# Design review: a 94-residue minibinder on the C-terminal strand of EDD72_12213

## How the starting design sat

The target was the UPF0102 protein EDD72_12213 from Bacillaceae, possibly a single domain of it. Every structure below is a model, and every verdict comes from computed predictions about the interface, not from measured affinity.

Target sequence: MTIQRKILGKWGEEKAKEYLLSQGYVLIEENWRTRYGELDLIMLDQGTVVFIEVRTKSNLHYGKAIESIDQRKQHKLLLTAQAFLQSKKWWDRPIRFDMVSLDKIQGVYHIQHVKDIINY

Starting design: MRRRRPVIIRLRFRTREGEKALEFTSSRSIEDIERRLEIWVARAYEILAEAGLPEPPIITTDIDRSRGEVNIVIEGDMSREVIRRLASLLRSLL

Co-folded model of the target and the binder:
């Protein structure tokens, strides 16, 4: 991972967090990691625990469709989320998986939030 | 076969002069609207960059697939002409 990519990833996660906080979400955890994978942001939307995948678009061609998460990555996210819920003893809370995409092209910022990206 | 509910699309502009809000409905699927929003955002980038705003504008799109709701907010010191172009373009794609 290049230093430039690491800085862009941190910027994207910080901007996603700022946006979701402004929408009334409450921060639970950031960059939570297990041997199965990692969760970028974990926040509370009222009573729902929301696991947020954060992406930054680094290409110059804006307008790409929201990329689906492939089945193998979906499985890793589900296992990691389950481990998180077990660590908090949150066995019966409703959960949701969201994506936040961030892009900056020609001095214009775009933040896109898509709810319910994984059917669980 | 159940009749599909229309998707509600809300477009809001936040400028120094105030706020303007528009609402649209579309009988297209949410997936089709997502693809059309990609086209609209690409053109919105061009229009906003061309306007040469003093501070970077921010486009926020919030897509709730389960509710069939799309909320779009554009923050920036846009002229009324830029607002009209962006709104007209979105309507044409829905």
């Amino acid at each position: 991972m290049t230093i430039q990519r690491k800085i862009l990833g941190k910027w994207g996660e910080e901007k996603a967090k700022e946006y979701l906080l402004s929408q009334g979400y409450v921060l639970i955890e950031e960059n939570w990691r297990t041997r199965y994978g990692e969760l970028d942001l974990i926040m509370l939307d009222q009573g729902t625990v929301v696991f947020i995948e954060v992406r930054t678009k680094s290409n110059l061609h804006y307008g790409k469709a929201i990329e689906s998460i492939d089945q193998r990555k979906q499985h890793k996210l589900l296992l990691t989320a389950q481990a998180f819920l077990q660590s908090k003893k949150w066995w019966d809370r409703p959960i949701r998986f969201d994506m936040v995409s961030l892009d900056k092209i020609q001095g214009v910022y775009h933040i896109q939030h898509v709810k319910d990206i994984i059917n669980y | 076969m159940r009749r599909r509910r229309p998707v509600i699309i809300r477009l809001r502009f936040r400028t120094r002069e105030g706020e303007k809000a528009l609402e649209f409905t579309s009988s297209r699927s949410i997936e089709d609207i997502e693809r059309r929003l990609e086209i609209w955002v690409a053109r919105a980038y061009e229009i906003l960059a061309e306007a040469g705003l003093p501070e970077p504008p921010i486009i926020t799109t919030d897509i709730d697939r389960s509710r069939g709701e799309v909320n779009i907010v554009i923050e920036g010191d846009m002229s009324r002409e830029v607002i009209r172009r962006l709104a007209s373009l979105l309507r044409s794609l829905l």

The binder lay along the target's stretch from I105 to K115, near its C-terminus. Strand 3 of the binder ran beside it, with I59, T61 and I63 exchanging backbone hydrogen bonds with target residues from Y109 to K115. Helix 1 covered the neighboring surface, where the binder's V41, Y45 and L48 packed against the target's I105, V108 and H110. Between helix and strand, the binder's P56 and P57 rested on the target's Y109 and V108. This starting design was the first incumbent.

## Helix 1, the proline loop and the tail of strand 3

The first design combined E38R on helix 1 with P57E in the loop. E38 had packed on the target's K64 and hydrogen-bonded to the backbone of A65, while P57 had packed on V108 and paired through its backbone with Y109.

Computed binding went down, and the incumbent stayed. R38 formed a salt bridge with the target's D103 but also sat close to K57, a like charge. E57 kept only slight contact with V108 and Y109, and its backbone pairing was gone. Losing the proline's nonpolar contact probably hurt, though the pair cannot be separated here.

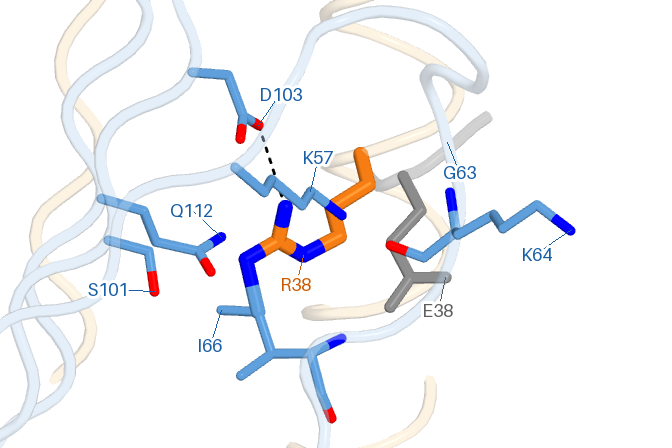
E38R in close-up, with the old side chain gray, the new one orange and target residues including K57, K64 and D103 blue. Dashes in these pictures mark polar contacts in a single prediction; only those that persist from model to model count as bonds in the text.

The next design changed the end of strand 3 and the loop after it, with D64S and R65N. D64 had packed on the target's K115, and R65 on V114.

The pair was predicted to be harmful and was dropped. S64 had little contact left with K115, and N65 exchanged packing on V114 for a hydrogen bond to the backbone of K115. The binder's T61 also lost its hydrogen bond to Q112. Two shorter side chains probably covered this edge less well.

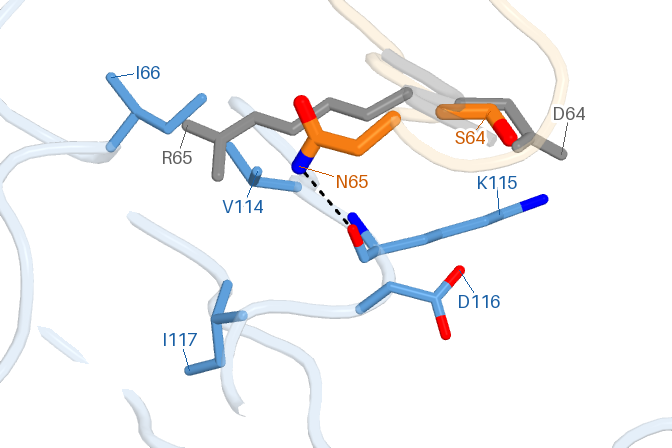
D64S and R65N in close-up, with the target's V114, K115 and D116 among the residues drawn.

D62V came with S79D. D62, on strand 3, had only grazed the target's Y19, H113 and K115, and S79 sat in a loop with no steady target contact.

The predicted effect was positive, so both swaps were carried forward. V62 now packed on the target's H113, while D79 still had no steady contact. A nonpolar side chain probably suited the face of H113 better than a charged one, although S79D was never tested alone.

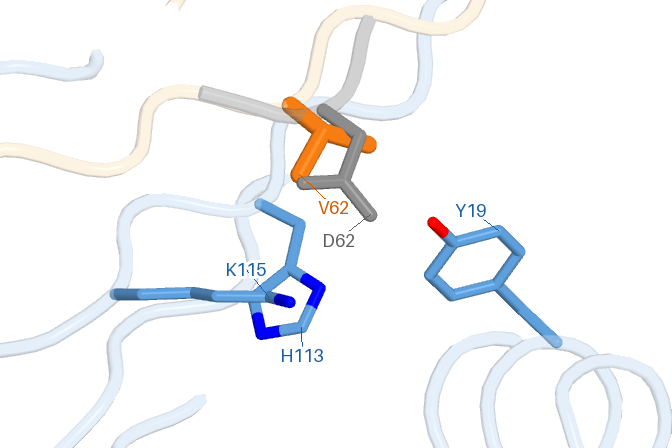
D62V in close-up, with the target's Y19, H113 and K115.

On this new incumbent, E34D on helix 1 was paired with D64S on strand 3. E34 had packed on the target's I66, and D64 on K115.

The result was predicted to be neutral, and the incumbent stayed. D34 still packed on I66 and added a hydrogen bond to Q112. S64 pulled back from K115, but the binder's V62 now packed there, which may have balanced the loss.

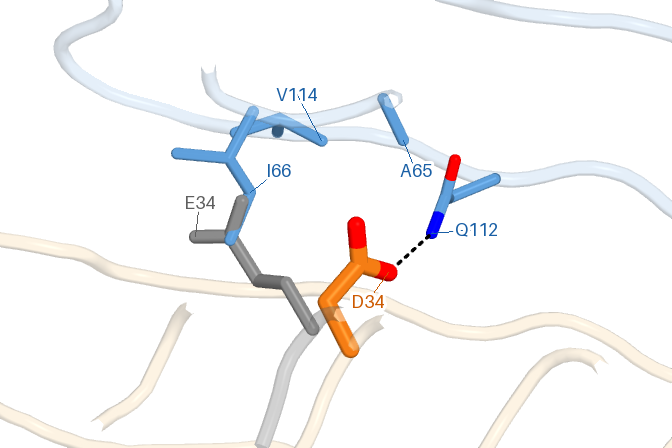
E34D in close-up, with the target's A65, I66, Q112 and V114.

## Strand 3 and its flanks

T60D was a lone swap on strand 3, where T60 had packed on the target's Y19.

It was predicted to be deleterious and was not kept. D60 still packed on Y19, so the contacts alone do not explain the drop. A likely reason is that a negative charge is a poor partner for an aromatic ring.

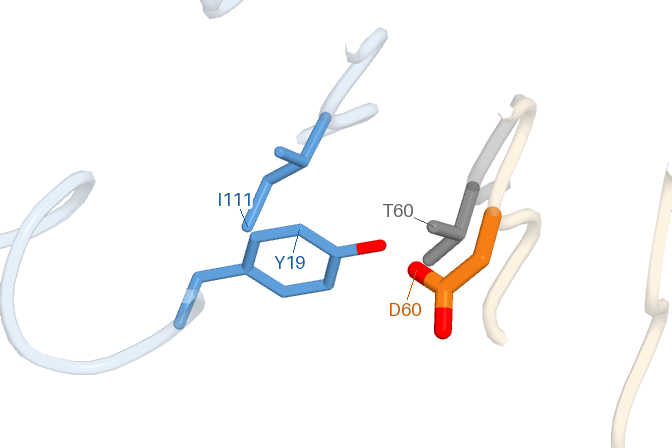
T60D in close-up, with the target's Y19 and I111.

E38K and P56Y then changed helix 1 and the proline loop together. In the incumbent, E38 packed on the target's G63, and P56 on Y109.

Computed binding fell, and neither swap was kept. K38 moved its packing to Y62, and Y56 moved to V108. Around them, the binder's L48 and P57 lost their packing on V108, and P57 lost its backbone pairing with Y109. The larger Y56 may have crowded its neighbors, but the pairing of swaps leaves that open.

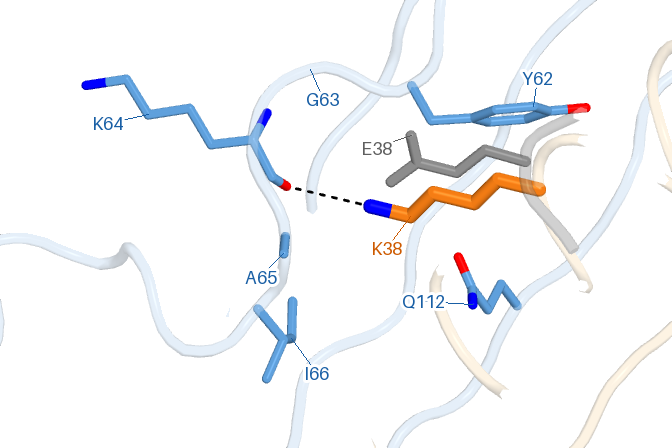
E38K in close-up, with target residues including Y62, G63 and K64.

I59S was joined by S66N. I59, in the middle of strand 3, packed on the target's V108 and H110 and paired through its backbone with Y109 and I111. S66, in the following loop, hydrogen-bonded to D116.

The predicted effect was negative, and the incumbent stood. S59 kept the backbone pairing and gained a hydrogen bond to H110, but its packing was gone, as was the binder's T61 bond to H110. N66 kept its bond to D116 and packed there too. The small, polar S59 probably cost nonpolar contact.

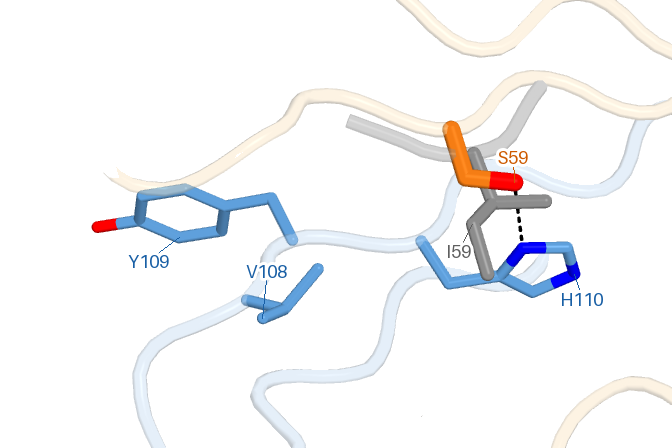
I59S in close-up, with the target's V108, Y109 and H110.

E34K and D64Y revisited two positions at once. E34 packed on the target's I66, and D64 on K115.

The pair was predicted to be harmful, and both residues reverted. K34 had no steady target contact, while Y64 still packed on K115. The lost contact with I66 may have contributed, but the two effects cannot be told apart.

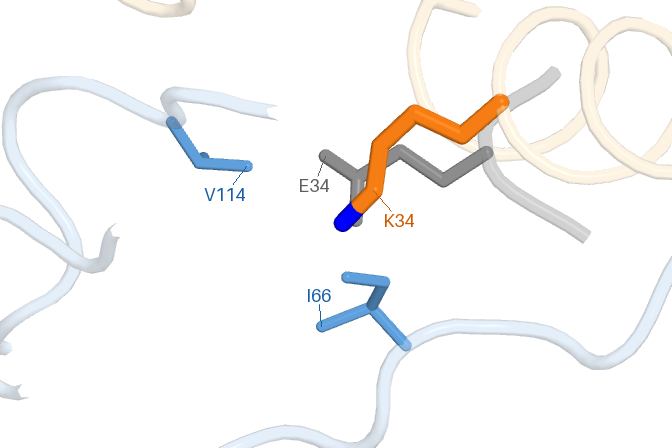
E34K in close-up, with the target's I66 and V114.

T60I was combined with V82T. T60 packed on the target's Y19, and V82, on helix 2, had no steady target contact.

This design was predicted to be beneficial and became the incumbent with both swaps. I60 still packed on Y19, and T82 still touched nothing steadily. The larger, nonpolar I60 probably met the aromatic ring more fully, though V82T shares in the result.

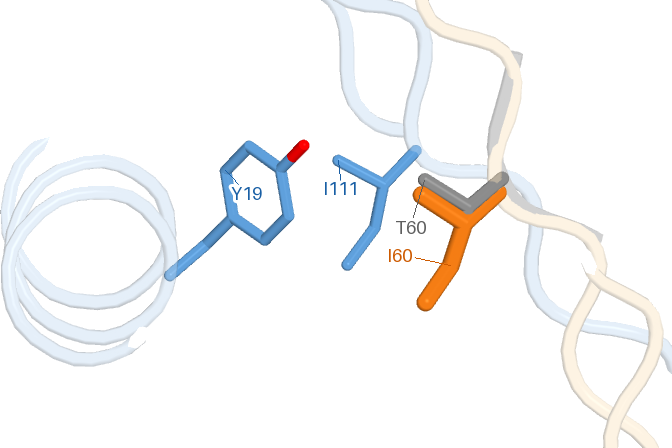
T60I in close-up, with the target's Y19 and I111.

## The helix 1 face and the core of strand 3

Y45K was a lone swap at the center of the helix 1 contact. Y45 had packed on the target's I105, V108 and H110.

Computed binding went up, and K45 was carried forward. It kept its packing on V108 and H110, gave up I105, and formed a salt bridge with D103. Pairing opposite charges is the likely gain.

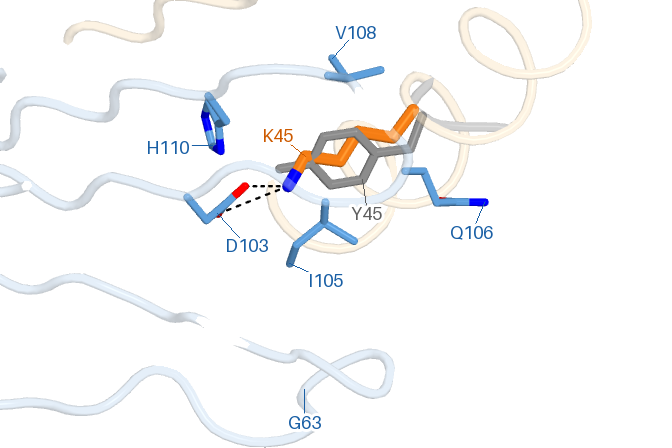
Y45K in close-up, with target residues including D103, I105, V108 and H110.

I59L exchanged one nonpolar side chain for another of the same size. I59 packed on the target's V108 and H110 and paired with Y109 and I111.

The swap was predicted to be harmless but no improvement, so I59 stayed. L59 kept the backbone pairing and the packing on H110, but not that on V108. Its similar size and nonpolar character probably explain the small effect.

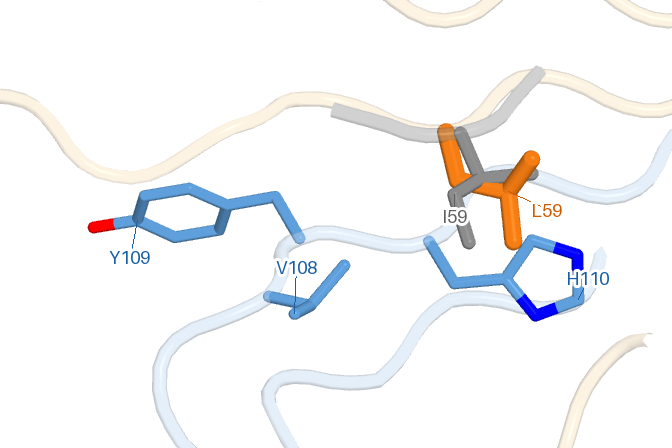
I59L in close-up, with the target's V108, Y109 and H110.

T61F came with I39V. T61 hydrogen-bonded to the target's H110 and Q112 and paired through its backbone with I111 and H113. I39, on helix 1, had no steady target contact.

The pair was predicted to be severely deleterious, and the incumbent stayed. The model no longer placed the binder reliably, so no new contacts can be read. F61 could not have replaced the side-chain hydrogen bonds of T61, which may be part of the reason.

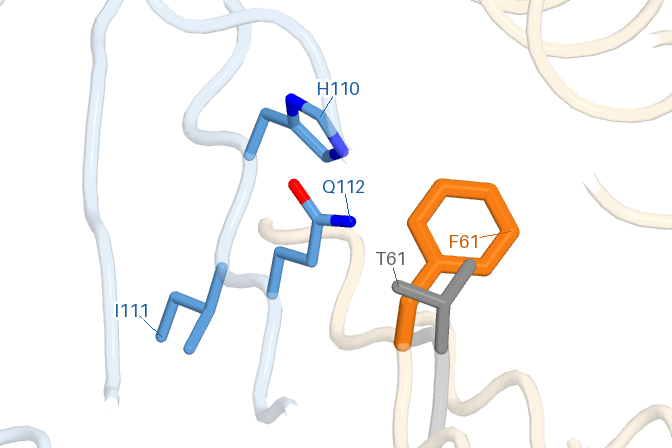
T61F in close-up, with the target's H110, I111 and Q112.

V62Q tested a position already changed once. V62 packed on the target's H113.

The predicted effect was close to nil, and V62 was retained. Q62 still packed on H113, reached K115 and hydrogen-bonded to Y19. These polar contacts probably offset the loss of nonpolar character.

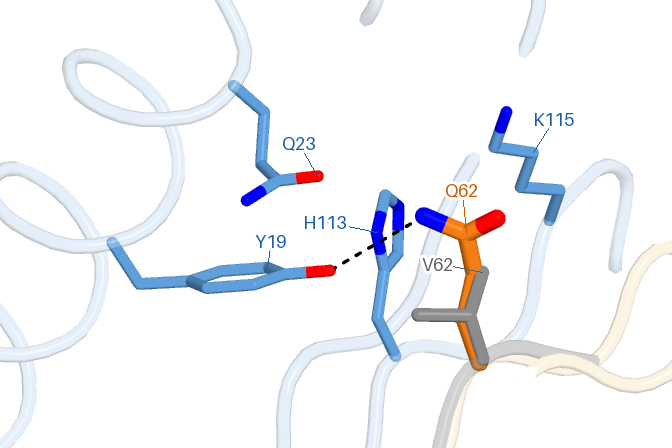
V62Q in close-up, with the target's Y19, Q23, H113 and K115.

E38R returned, this time alone. In the current incumbent, E38 had no steady target contact.

It was predicted to be neutral and was not carried forward. R38 only brushed the target's A65, so even a reversal of charge had little nearby to act on.

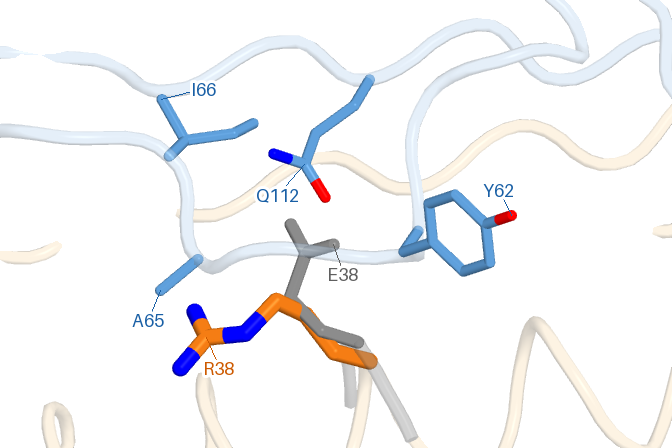
E38R in close-up on the later incumbent, with the target's Y62, A65, I66 and Q112.

V62I was paired with R65E. V62 packed on the target's H113, and R65 on V114.

Computed binding dropped sharply, and both swaps were rejected. The model again gave no dependable placement, so the contacts cannot explain the failure or assign it to either swap.

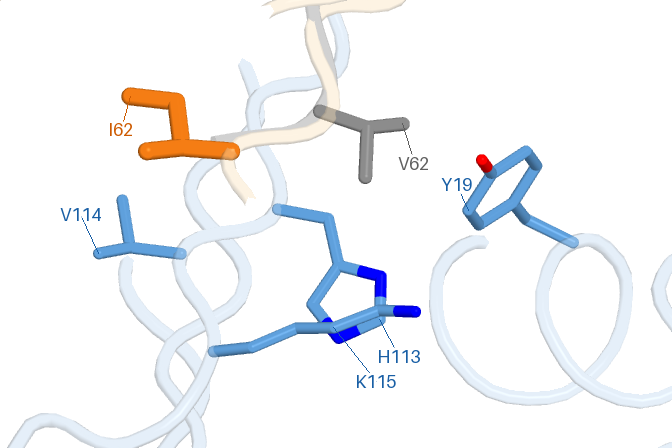
V62I in close-up, laid onto the earlier design's pose, with the target's Y19, H113, V114 and K115.

T61L changed T61 alone, with its side-chain hydrogen bonds to the target's H110 and Q112 and its backbone pairing with I111 and H113.

It was predicted to be harmful, and T61 stayed. L61 kept the backbone pairing and packed on Q112, and the binder's A49 gained packing on Q106. The likely cost was the pair of side-chain hydrogen bonds, which a nonpolar residue cannot make.

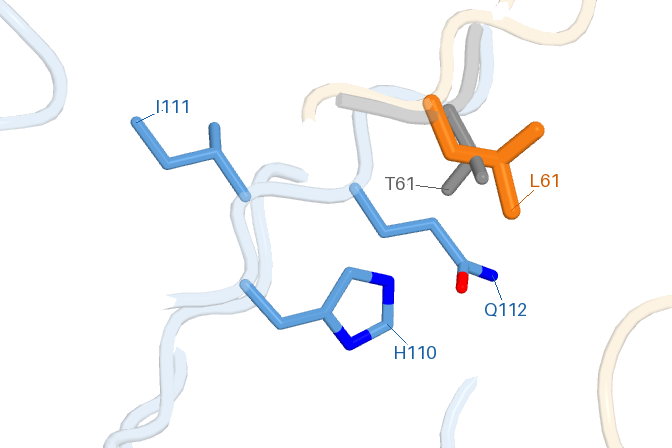
T61L in close-up, with the target's H110, I111 and Q112.

## The design that stood at the end

The overall best was the incumbent set by Y45K. It carried Y45K, T60I, D62V, S79D and V82T, and its computed binding was far better than that of the starting design.

Final design: MRRRRPVIIRLRFRTREGEKALEFTSSRSIEDIERRLEIWVARAKEILAEAGLPEPPIIITVIDRSRGEVNIVIEGDMDRETIRRLASLLRSLL

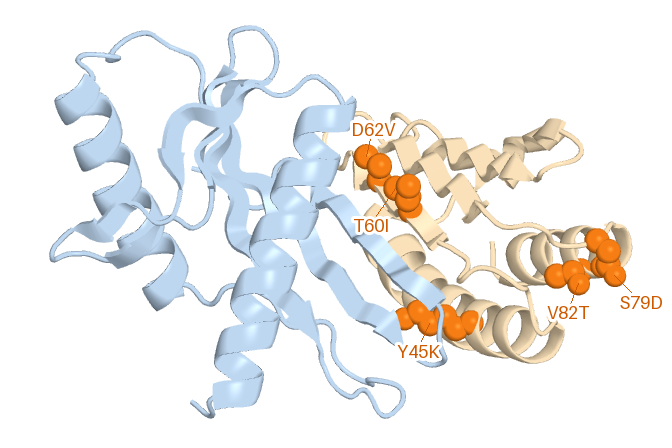
The whole final complex, with the target pale blue, the binder pale orange and the side chains that differ from the start shown as orange spheres.

## What this target wants from a binder

The predictions favor a binder strand paired with the target's Y109 to K115, with a helix over V108 and H110. At position 59, they favor a nonpolar side chain: I and L came out alike, while S did worse alongside S66N. At 60, a nonpolar residue against the target's Y19 looks best and a negative charge is one to avoid, though T60I gained in company with V82T.

Position 61 calls for T, whose side chain hydrogen-bonds to H110 and Q112. L alone was worse, and F failed badly alongside I39V. Position 62 favors an uncharged side chain touching H113; V and Q were equivalent, and the failure of I came together with R65E. On helix 1, K45 is favored for reaching D103 while still packing on V108 and H110.

Other advice is looser. Position 38 seems tolerant, since E38R alone changed little, so the losses seen with P57E and P56Y cast some suspicion on changing the prolines. R65 is safest kept, as both designs that replaced it did worse, though never by that swap alone. D64S was tolerated beside E34D but not beside R65N, so position 64 remains unsettled.